# Fitting an antibody to the helices of an HPt domain

The surface this antibody covered was almost entirely helical, with leucines and tyrosines lying alongside polar and charged side chains. It belonged to an HPt domain-containing protein from Alphaproteobacteria, and the binder was an Fv, a pair of heavy and light variable domains. All structures and binding effects described here came from computation, not measurement.

Target sequence: MRAEVPACVGIRRESVLVDLVHLSKYTLGDRSLECELLGLFRSQSGVYLQRLETAASLAEWKDVAHSLKGSARGIGAWAVGDQAEMAEQMADLDGASREDALIKVRGAIDETIAHVAVLLAD

Starting antibody: VH: QVQLVQSGAEVKKPGASVKVSCKASGYTSLNEYIHWVRQAPGQGLEWVGWIDMGSGVTFYAQKFRGRVTMTRDTSISTAYMELSRLRSDDTAVYYCARHEVGFPAGALDYWGRGTLVTVSS VL: QAVLTQPPSVSGAPGQRVTISCTGSSSNLGDDNDVHWYQQLPGTAPKLLIYGNNRRPSGVPDRFSGSKSGTSASLAITGLQAEDEADYYCQSEGDGFLIAVFGGGTQLTVL

Structure prediction before any mutation:
Amino acid sequence: MRAEVPACVGIRRESVLVDLVHLSKYTLGDRSLECELLGLFRSQSGVYLQRLETAASLAEWKDVAHSLKGSARGIGAWAVGDQAEMAEQMADLDGASREDALIKVRGAIDETIAHVAVLLAD
Amino acid sequence: QVQLVQSGAEVKKPGASVKVSCKASGYTSLNEYIHWVRQAPGQGLEWVGWIDMGSGVTFYAQKFRGRVTMTRDTSISTAYMELSRLRSDDTAVYYCARHEVGFPAGALDYWGRGTLVTVSS
Amino acid sequence: QAVLTQPPSVSGAPGQRVTISCTGSSSNLGDDNDVHWYQQLPGTAPKLLIYGNNRRPSGVPDRFSGSKSGTSASLAITGLQAEDEADYYCQSEGDGFLIAVFGGGTQLTVL
């Protein structure tokens, strides 16, 4: 029994890191495909982080953050999506603001990937 | 310069299969999806699915599940789409198109020139 | 498979402004769905024209612009030129992971 999101709504302190109900809409409940998509997100998260770290302009930063937001929300990784949205909305890329945004995005990704690793171990 | 070079036109009979190739050149990154999009004569664009070039993970539009198989050969930067049990309404130009991971979100920034597949009895 | 709704055709004279609408639902063209636009010149492959609702790739003139409000998006072309005569498609990711949902296409005629 997985992803009882309606039944788990009262457990928001341990919020759902990957919304499997959302993901199953597109996989039609195909567990093997869900595992492949989760693994893909895990493998691609490093690409997003590297591109954020090396973005040469605010415009490039916003494009990468926007892309991460869409990918995360597409698989139901809402926490990553929220941090990517915050990063996307930055007014400038001064050093402290950039570093703070990167820490938050990386933190959300790391937490989500750890959860994905547990899901894929079954 | 980025290019997607597709295989040549195919003529098939109903019930046969076709395999179209899409070779990427002008870059060497595997951080991308190759989408397949078809266009029947005089009609609009219809998404078939994608393959992630790095992992080989695929995702197909529901209409094509069971008839389409997408594969890739990373050693030659080539994606393939095979469509089986062809019908006359599968006659279309089949495009491959690139979506680079991390930019832009879901946009298909480079397209192949298309491969005409004609299915006739 | 969902289809975004576009007018089948629009027309304008050289120098005029035209708009092309793209309408969807909250599930495929809602607040979290970006819209991309493609231009398909006669006999050619589609080409990315606008991404992320309103952003232009390098090389696309600023007379092309995009906007999105609610479940509707719009492509605007100002200073219409003869070479703009083409088919135009909107596309969203839908409510899923990299699912491409296209509009039906709009044939632009320059009179």

Antibody residues carry H: for the heavy chain or L: for the light chain, while target residues have no prefix. Numbering runs sequentially along each chain and follows no antibody scheme. Each variant was built from and compared with the baseline, the best design up to that point.

## 1. L:Gly96 to Ser and L:Phe97 to Leu

Replacing L:Gly96 with Ser and L:Phe97 with Leu was predicted to be highly unfavorable for binding. In CDR-L3, the phenylalanine had nestled against Leu37, Leu40, Ser71, Gly74 and Ile75, whereas leucine only grazed Leu37. The serine settled against Gly74, but the antibody shifted, losing heavy-chain contacts with Leu37, Leu40 and Val47 while gaining light-chain ones with His66 and Lys69. Losing the broad aromatic ring was a plausible cause, though neither replacement was tested alone.

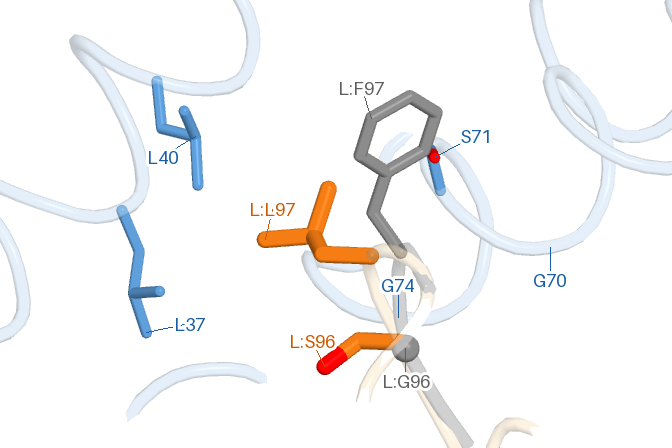
L:Gly96 to Ser and L:Phe97 to Leu near Leu37, Leu40, Ser71 and Gly74, with the old binder overlaid on the new pose, old side chains gray, new ones orange and target residues blue. These views use one predicted model apiece and draw its polar contacts as dashes; only those that persist from model to model count as bonds in the text.

## 2. H:Trp50 to Leu and H:Glu100 to Tyr

The effect of H:Trp50 to Leu with H:Glu100 to Tyr was a large reduction in predicted binding. The CDR-H2 tryptophan had covered Leu37 and Leu40, and the CDR-H3 glutamate had lain at the edge of Arg51. The variant could not be placed reliably on the target, so reduced hydrophobic coverage and a lost negative charge remained only candidate explanations.

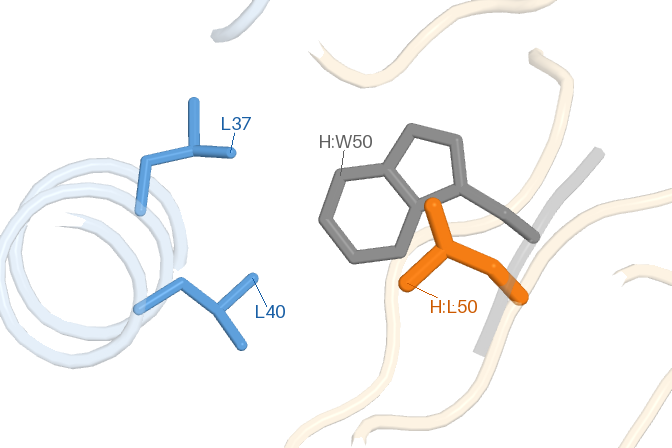
H:Trp50 to Leu beside Leu37 and Leu40.

## 3. H:Ser55 to Leu

After H:Ser55 to Leu, the predicted affinity was higher. Serine at this CDR-H2 position had hardly reached Leu40, while leucine rested against both Leu40 and Ser43. The added nonpolar contact apparently outweighed the loss of a hydrogen bond from H:Asp52 to Gln44. This variant became the baseline.

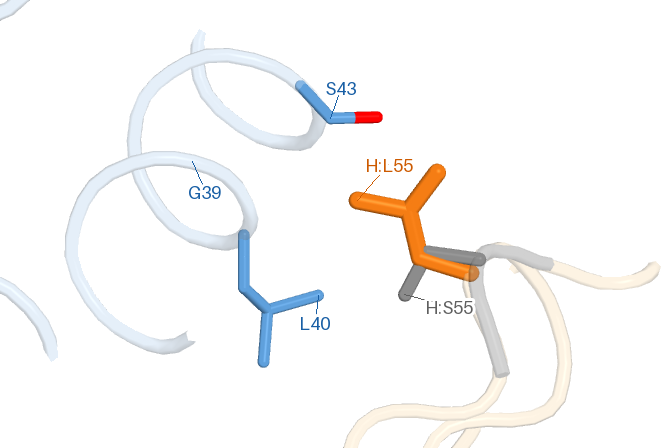
H:Ser55 to Leu with Gly39, Leu40 and Ser43.

## 4. H:Ala105 to Pro

In modelled binding, the H:Ala105 to Pro variant was essentially unchanged. Proline in CDR-H3 pressed against His66 and Ser67, which alanine had only brushed, but L:Tyr51 lost its hydrogen bond to Asp63. The gain and loss may have cancelled, and alanine stayed.

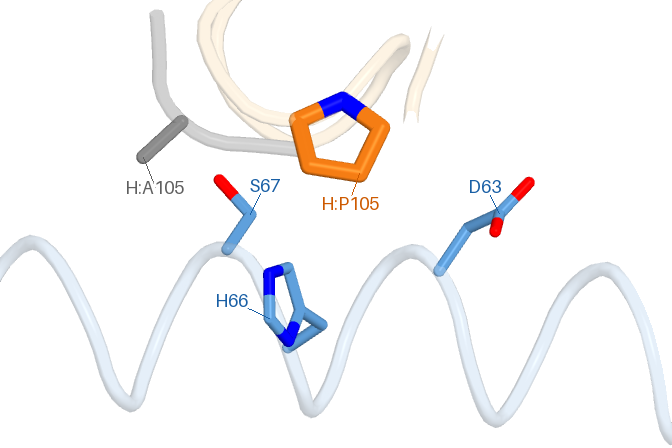
H:Ala105 to Pro near Asp63, His66 and Ser67.

## 5. H:Pro104 to Leu and L:Asp34 to Ser

The variant combining H:Pro104 to Leu and L:Asp34 to Ser outperformed the baseline in predicted binding. Leucine made less contact with Asp63 than proline had, and the CDR-L1 serine kept the aspartate's hydrogen bond and packing with His66.

The gains appeared elsewhere: L:Asp32 formed a salt bridge with Lys69, and L:Glu93 hydrogen-bonded to His66. These may have more than repaid the lost contacts of L:Tyr51 with Asp63 and L:Phe97 with Ile75. Both replacements were carried forward, their separate contributions unknown.

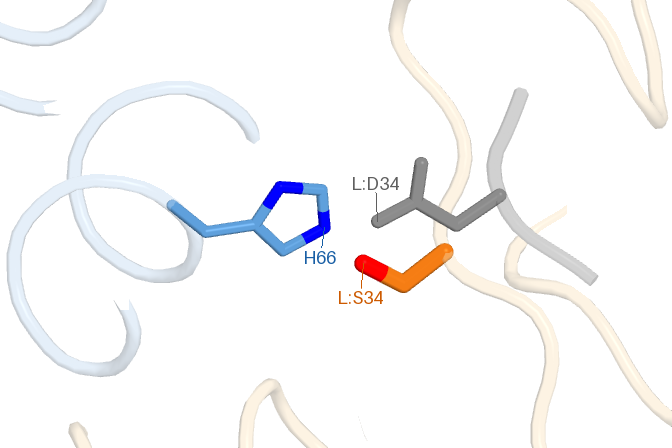
L:Asp34 to Ser beside His66.

## 6. H:Asp52 to Tyr and H:Ala105 to Pro

With H:Asp52 to Tyr and H:Ala105 to Pro, the antibody was a weaker predicted binder than the baseline. Tyrosine lay against Leu40, as aspartate had. Proline drew closer than alanine to Asp63 and His66, while L:Ser34 lost its packing against His66 and H:Phe59 reached Leu37. Proline's earlier neutrality cast suspicion on the bulky tyrosine, but the baseline had since changed right next to the proline. Neither was kept.

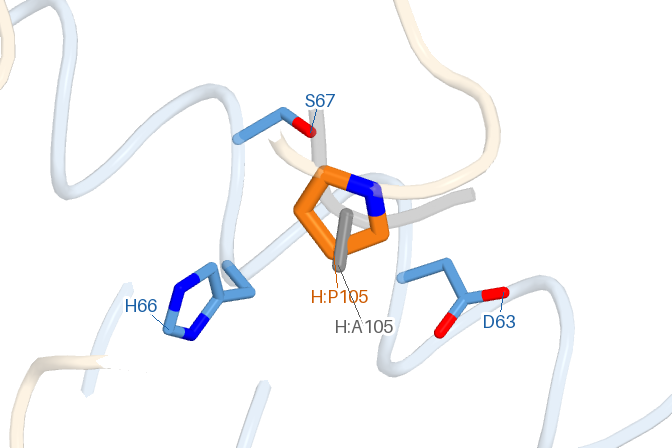
H:Ala105 to Pro alongside Asp63, His66 and Ser67.

## 7. H:Thr58 to Ala and H:Phe103 to Gly

Together, H:Thr58 to Ala and H:Phe103 to Gly were favorable for computed binding. Before and after, the first position only skimmed Leu33, and the second Arg51 and Ser67. L:Phe97 regained Ile75, while H:Tyr33 came away from Leu40. These contacts did not explain the improvement. Both smaller residues joined the baseline.

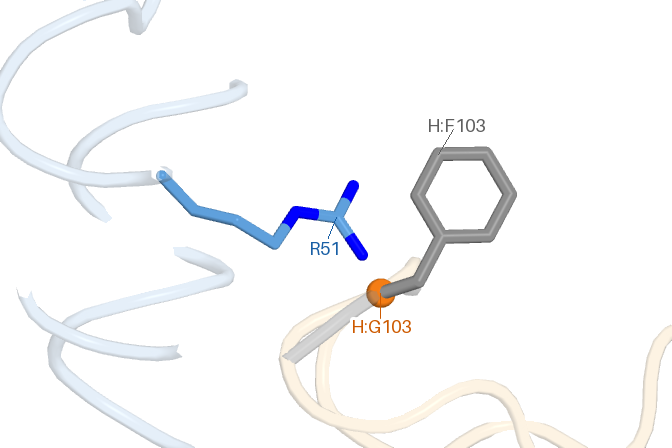
H:Phe103 to Gly near Arg51.

## 8. H:Gly106 to Asn and L:Gly96 to Ala

Judged against the baseline, the predicted effect of H:Gly106 to Asn with L:Gly96 to Ala was about neutral. Asparagine leaned on Ser67 and hydrogen-bonded to it, and alanine met Tyr26, where the glycines had made only glancing contact. Giving up glycine's backbone freedom may have offset these gains. The glycines stayed.

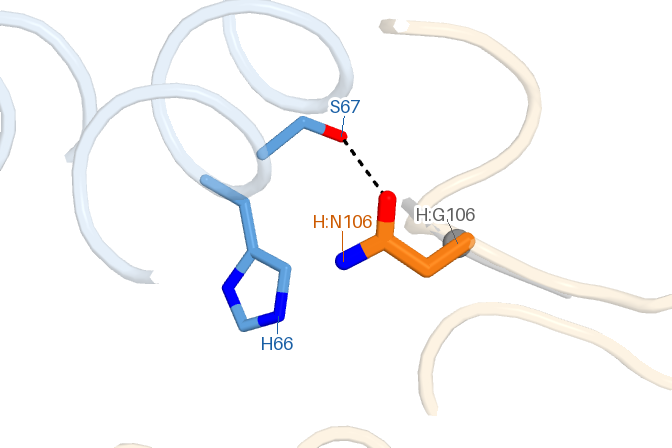
H:Gly106 to Asn with His66 and Ser67.

## 9. H:Val57 to Asn and L:Tyr51 to Thr

After H:Val57 to Asn and L:Tyr51 to Thr, the expected affinity was far lower. Valine had sat against Glu36 and Leu40, while the framework tyrosine had only a faint contact with Asp63. No dependable bound structure emerged. A polar amide might suit Leu40 poorly, but the tyrosine could also have supported the antibody's own loops.

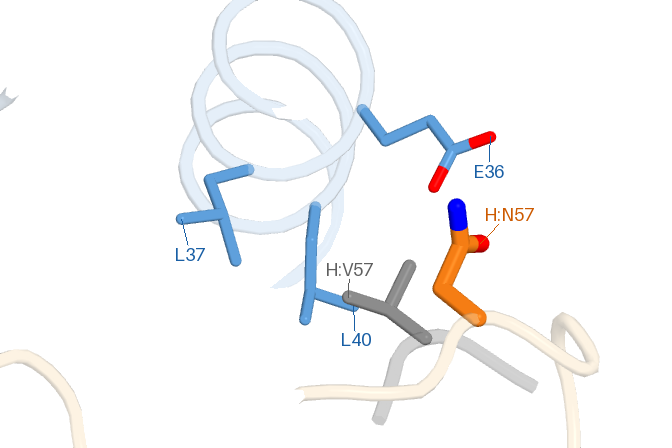
H:Val57 to Asn near Glu36, Leu37 and Leu40.

## 10. L:Asp32 to Lys

In predicted binding, the L:Asp32 to Lys variant was severely impaired. This CDR-L1 aspartate had formed salt bridges with Lys69 and Arg73, despite the nearby negative charge of Glu85. The new complex was too uncertain to read, but reversing the charge probably turned that attraction into repulsion.

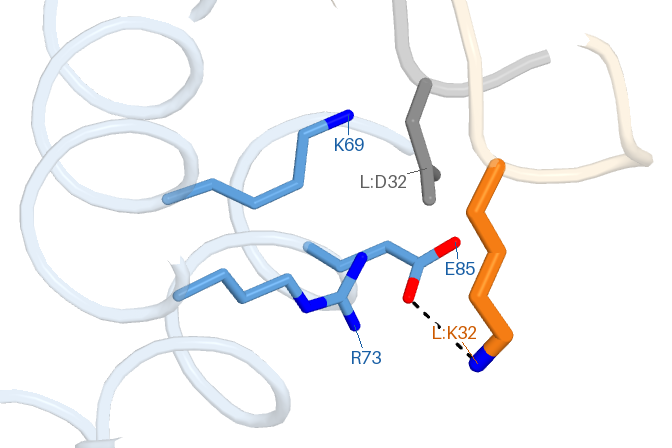
L:Asp32 to Lys among Lys69, Arg73 and Glu85.

## 11. H:Gly103 to Asp and L:Asp32 to Lys

The pairing of H:Gly103 to Asp with L:Asp32 to Lys underperformed the baseline in computed binding. Lysine gave up the bridges to Lys69 and Arg73 and lay against the like-charged Arg73. The new aspartate formed a salt bridge with Arg51, which glycine had scarcely reached, although it also approached the negative Asp63. H:Tyr33 returned to Leu40. The setback was smaller than with lysine alone, suggesting partial compensation by the aspartate, but neither replacement was kept.

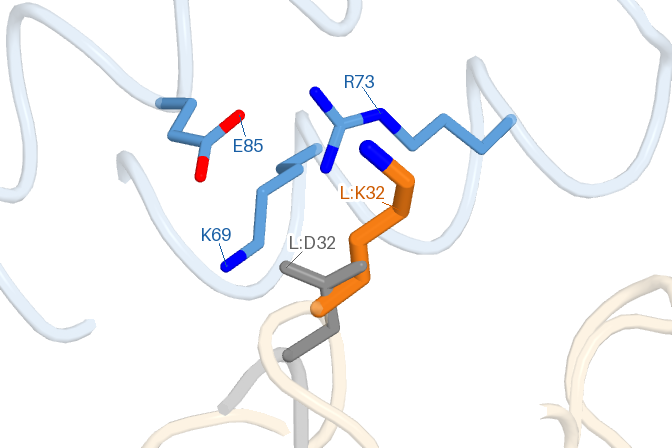
L:Asp32 to Lys in the paired variant, with Lys69, Arg73 and Glu85.

## 12. H:Phe59 to Met and L:Arg55 to Ser

Set against the baseline, the variant with H:Phe59 to Met and L:Arg55 to Ser was modelled as a weaker binder. Methionine traded the ring's contacts with Tyr26 and Leu33 for Leu37. In CDR-L2, arginine had formed a salt bridge with Asp63 and a hydrogen bond to the Ala59 backbone, whereas serine made no lasting contact. Either loss could have mattered, even though H:Tyr33 regained Leu40.

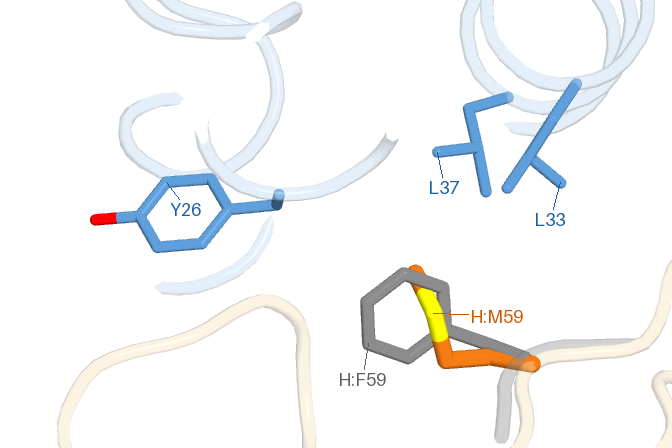
H:Phe59 to Met beside Tyr26, Leu33 and Leu37.

## 13. H:Leu55 to Ile

H:Leu55 to Ile was roughly neutral for predicted binding. Leucine in this baseline rested on Leu40, and isoleucine reached both Leu40 and Ser43. The position seemed to accept either branched hydrophobic shape, and leucine was retained.

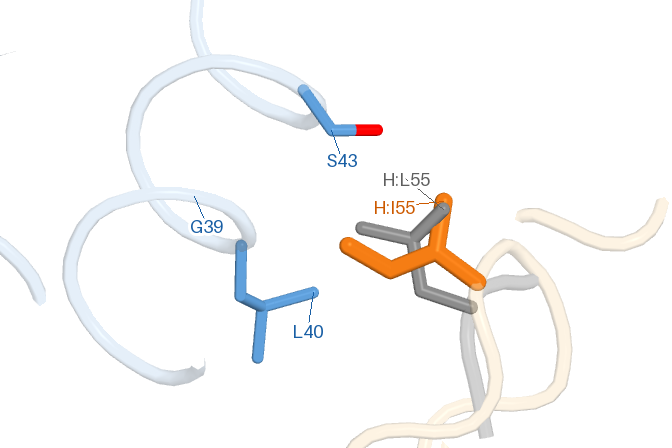
H:Leu55 to Ile with Gly39, Leu40 and Ser43.

## 14. H:Gly102 to Lys and H:Leu104 to Lys

The effect of H:Gly102 to Lys with H:Leu104 to Lys was a steep reduction in computed binding. Glycine had lightly touched Tyr48, Arg51, Asp63, Val64 and Ser67, and its replacement put a positive charge against Arg51. That arginine lost its salt bridge with H:Glu100 and its hydrogen bond to the H:Val101 backbone. H:Lys104, like leucine, only grazed Asp63. Repulsion and crowding at Arg51 seemed likely, although the two lysines were not tested separately.

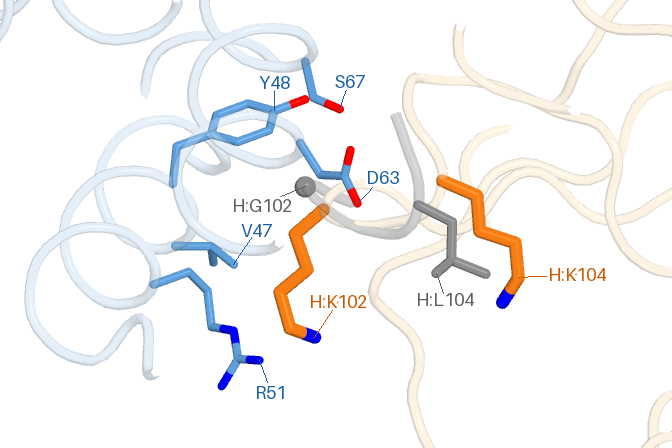
H:Gly102 to Lys and H:Leu104 to Lys near Tyr48, Arg51, Asp63 and Ser67.

## What this target wants from a binder

Variant 7 was the best overall, ranking far above the start in predicted binding, with a confidently modelled interface. It carried H:Ser55 to Leu, H:Thr58 to Ala, H:Phe103 to Gly, H:Pro104 to Leu and L:Asp34 to Ser.

Final antibody: VH: QVQLVQSGAEVKKPGASVKVSCKASGYTSLNEYIHWVRQAPGQGLEWVGWIDMGLGVAFYAQKFRGRVTMTRDTSISTAYMELSRLRSDDTAVYYCARHEVGGLAGALDYWGRGTLVTVSS VL: QAVLTQPPSVSGAPGQRVTISCTGSSSNLGDDNSVHWYQQLPGTAPKLLIYGNNRRPSGVPDRFSGSKSGTSASLAITGLQAEDEADYYCQSEGDGFLIAVFGGGTQLTVL

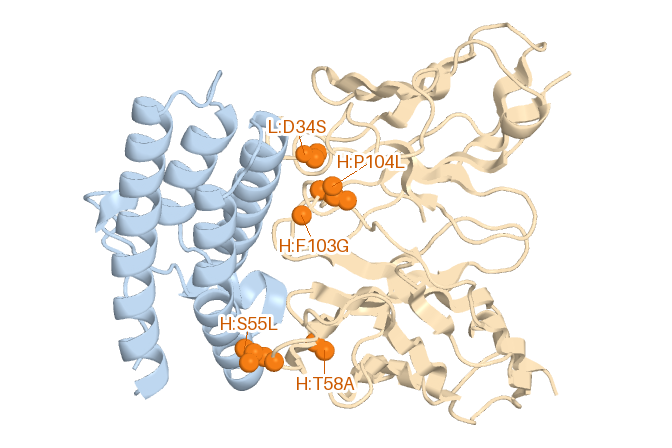
The whole final complex, with the target pale blue, the binder pale orange and side chains that differ from the start as orange spheres.

The predictions favored hydrophobic cover from Tyr26 and Leu33 across to Leu37, Leu40 and Ile75, supplied by aromatic H:Trp50, H:Phe59 and L:Phe97 and aliphatic H:Leu55 and H:Val57. Of these positions, only H:55 was varied alone, and there leucine or isoleucine suited better than serine.

Around that patch, they favored complementary partners: acidic L:Asp32 for Lys69 and Arg73, acidic H:Glu100 for Arg51, and basic L:Arg55 for Asp63. Hydrogen bonds linked L:Ser34 and L:Glu93 to His66, H:Tyr33 to Gln44 and L:Asp95 to Tyr26. Extra contact near Ser67 brought no clear benefit. The predictions argued against shrinking the aromatics, making the Leu40 contacts more polar, and placing positive charge opposite Arg51 or, most clearly, Lys69 and Arg73.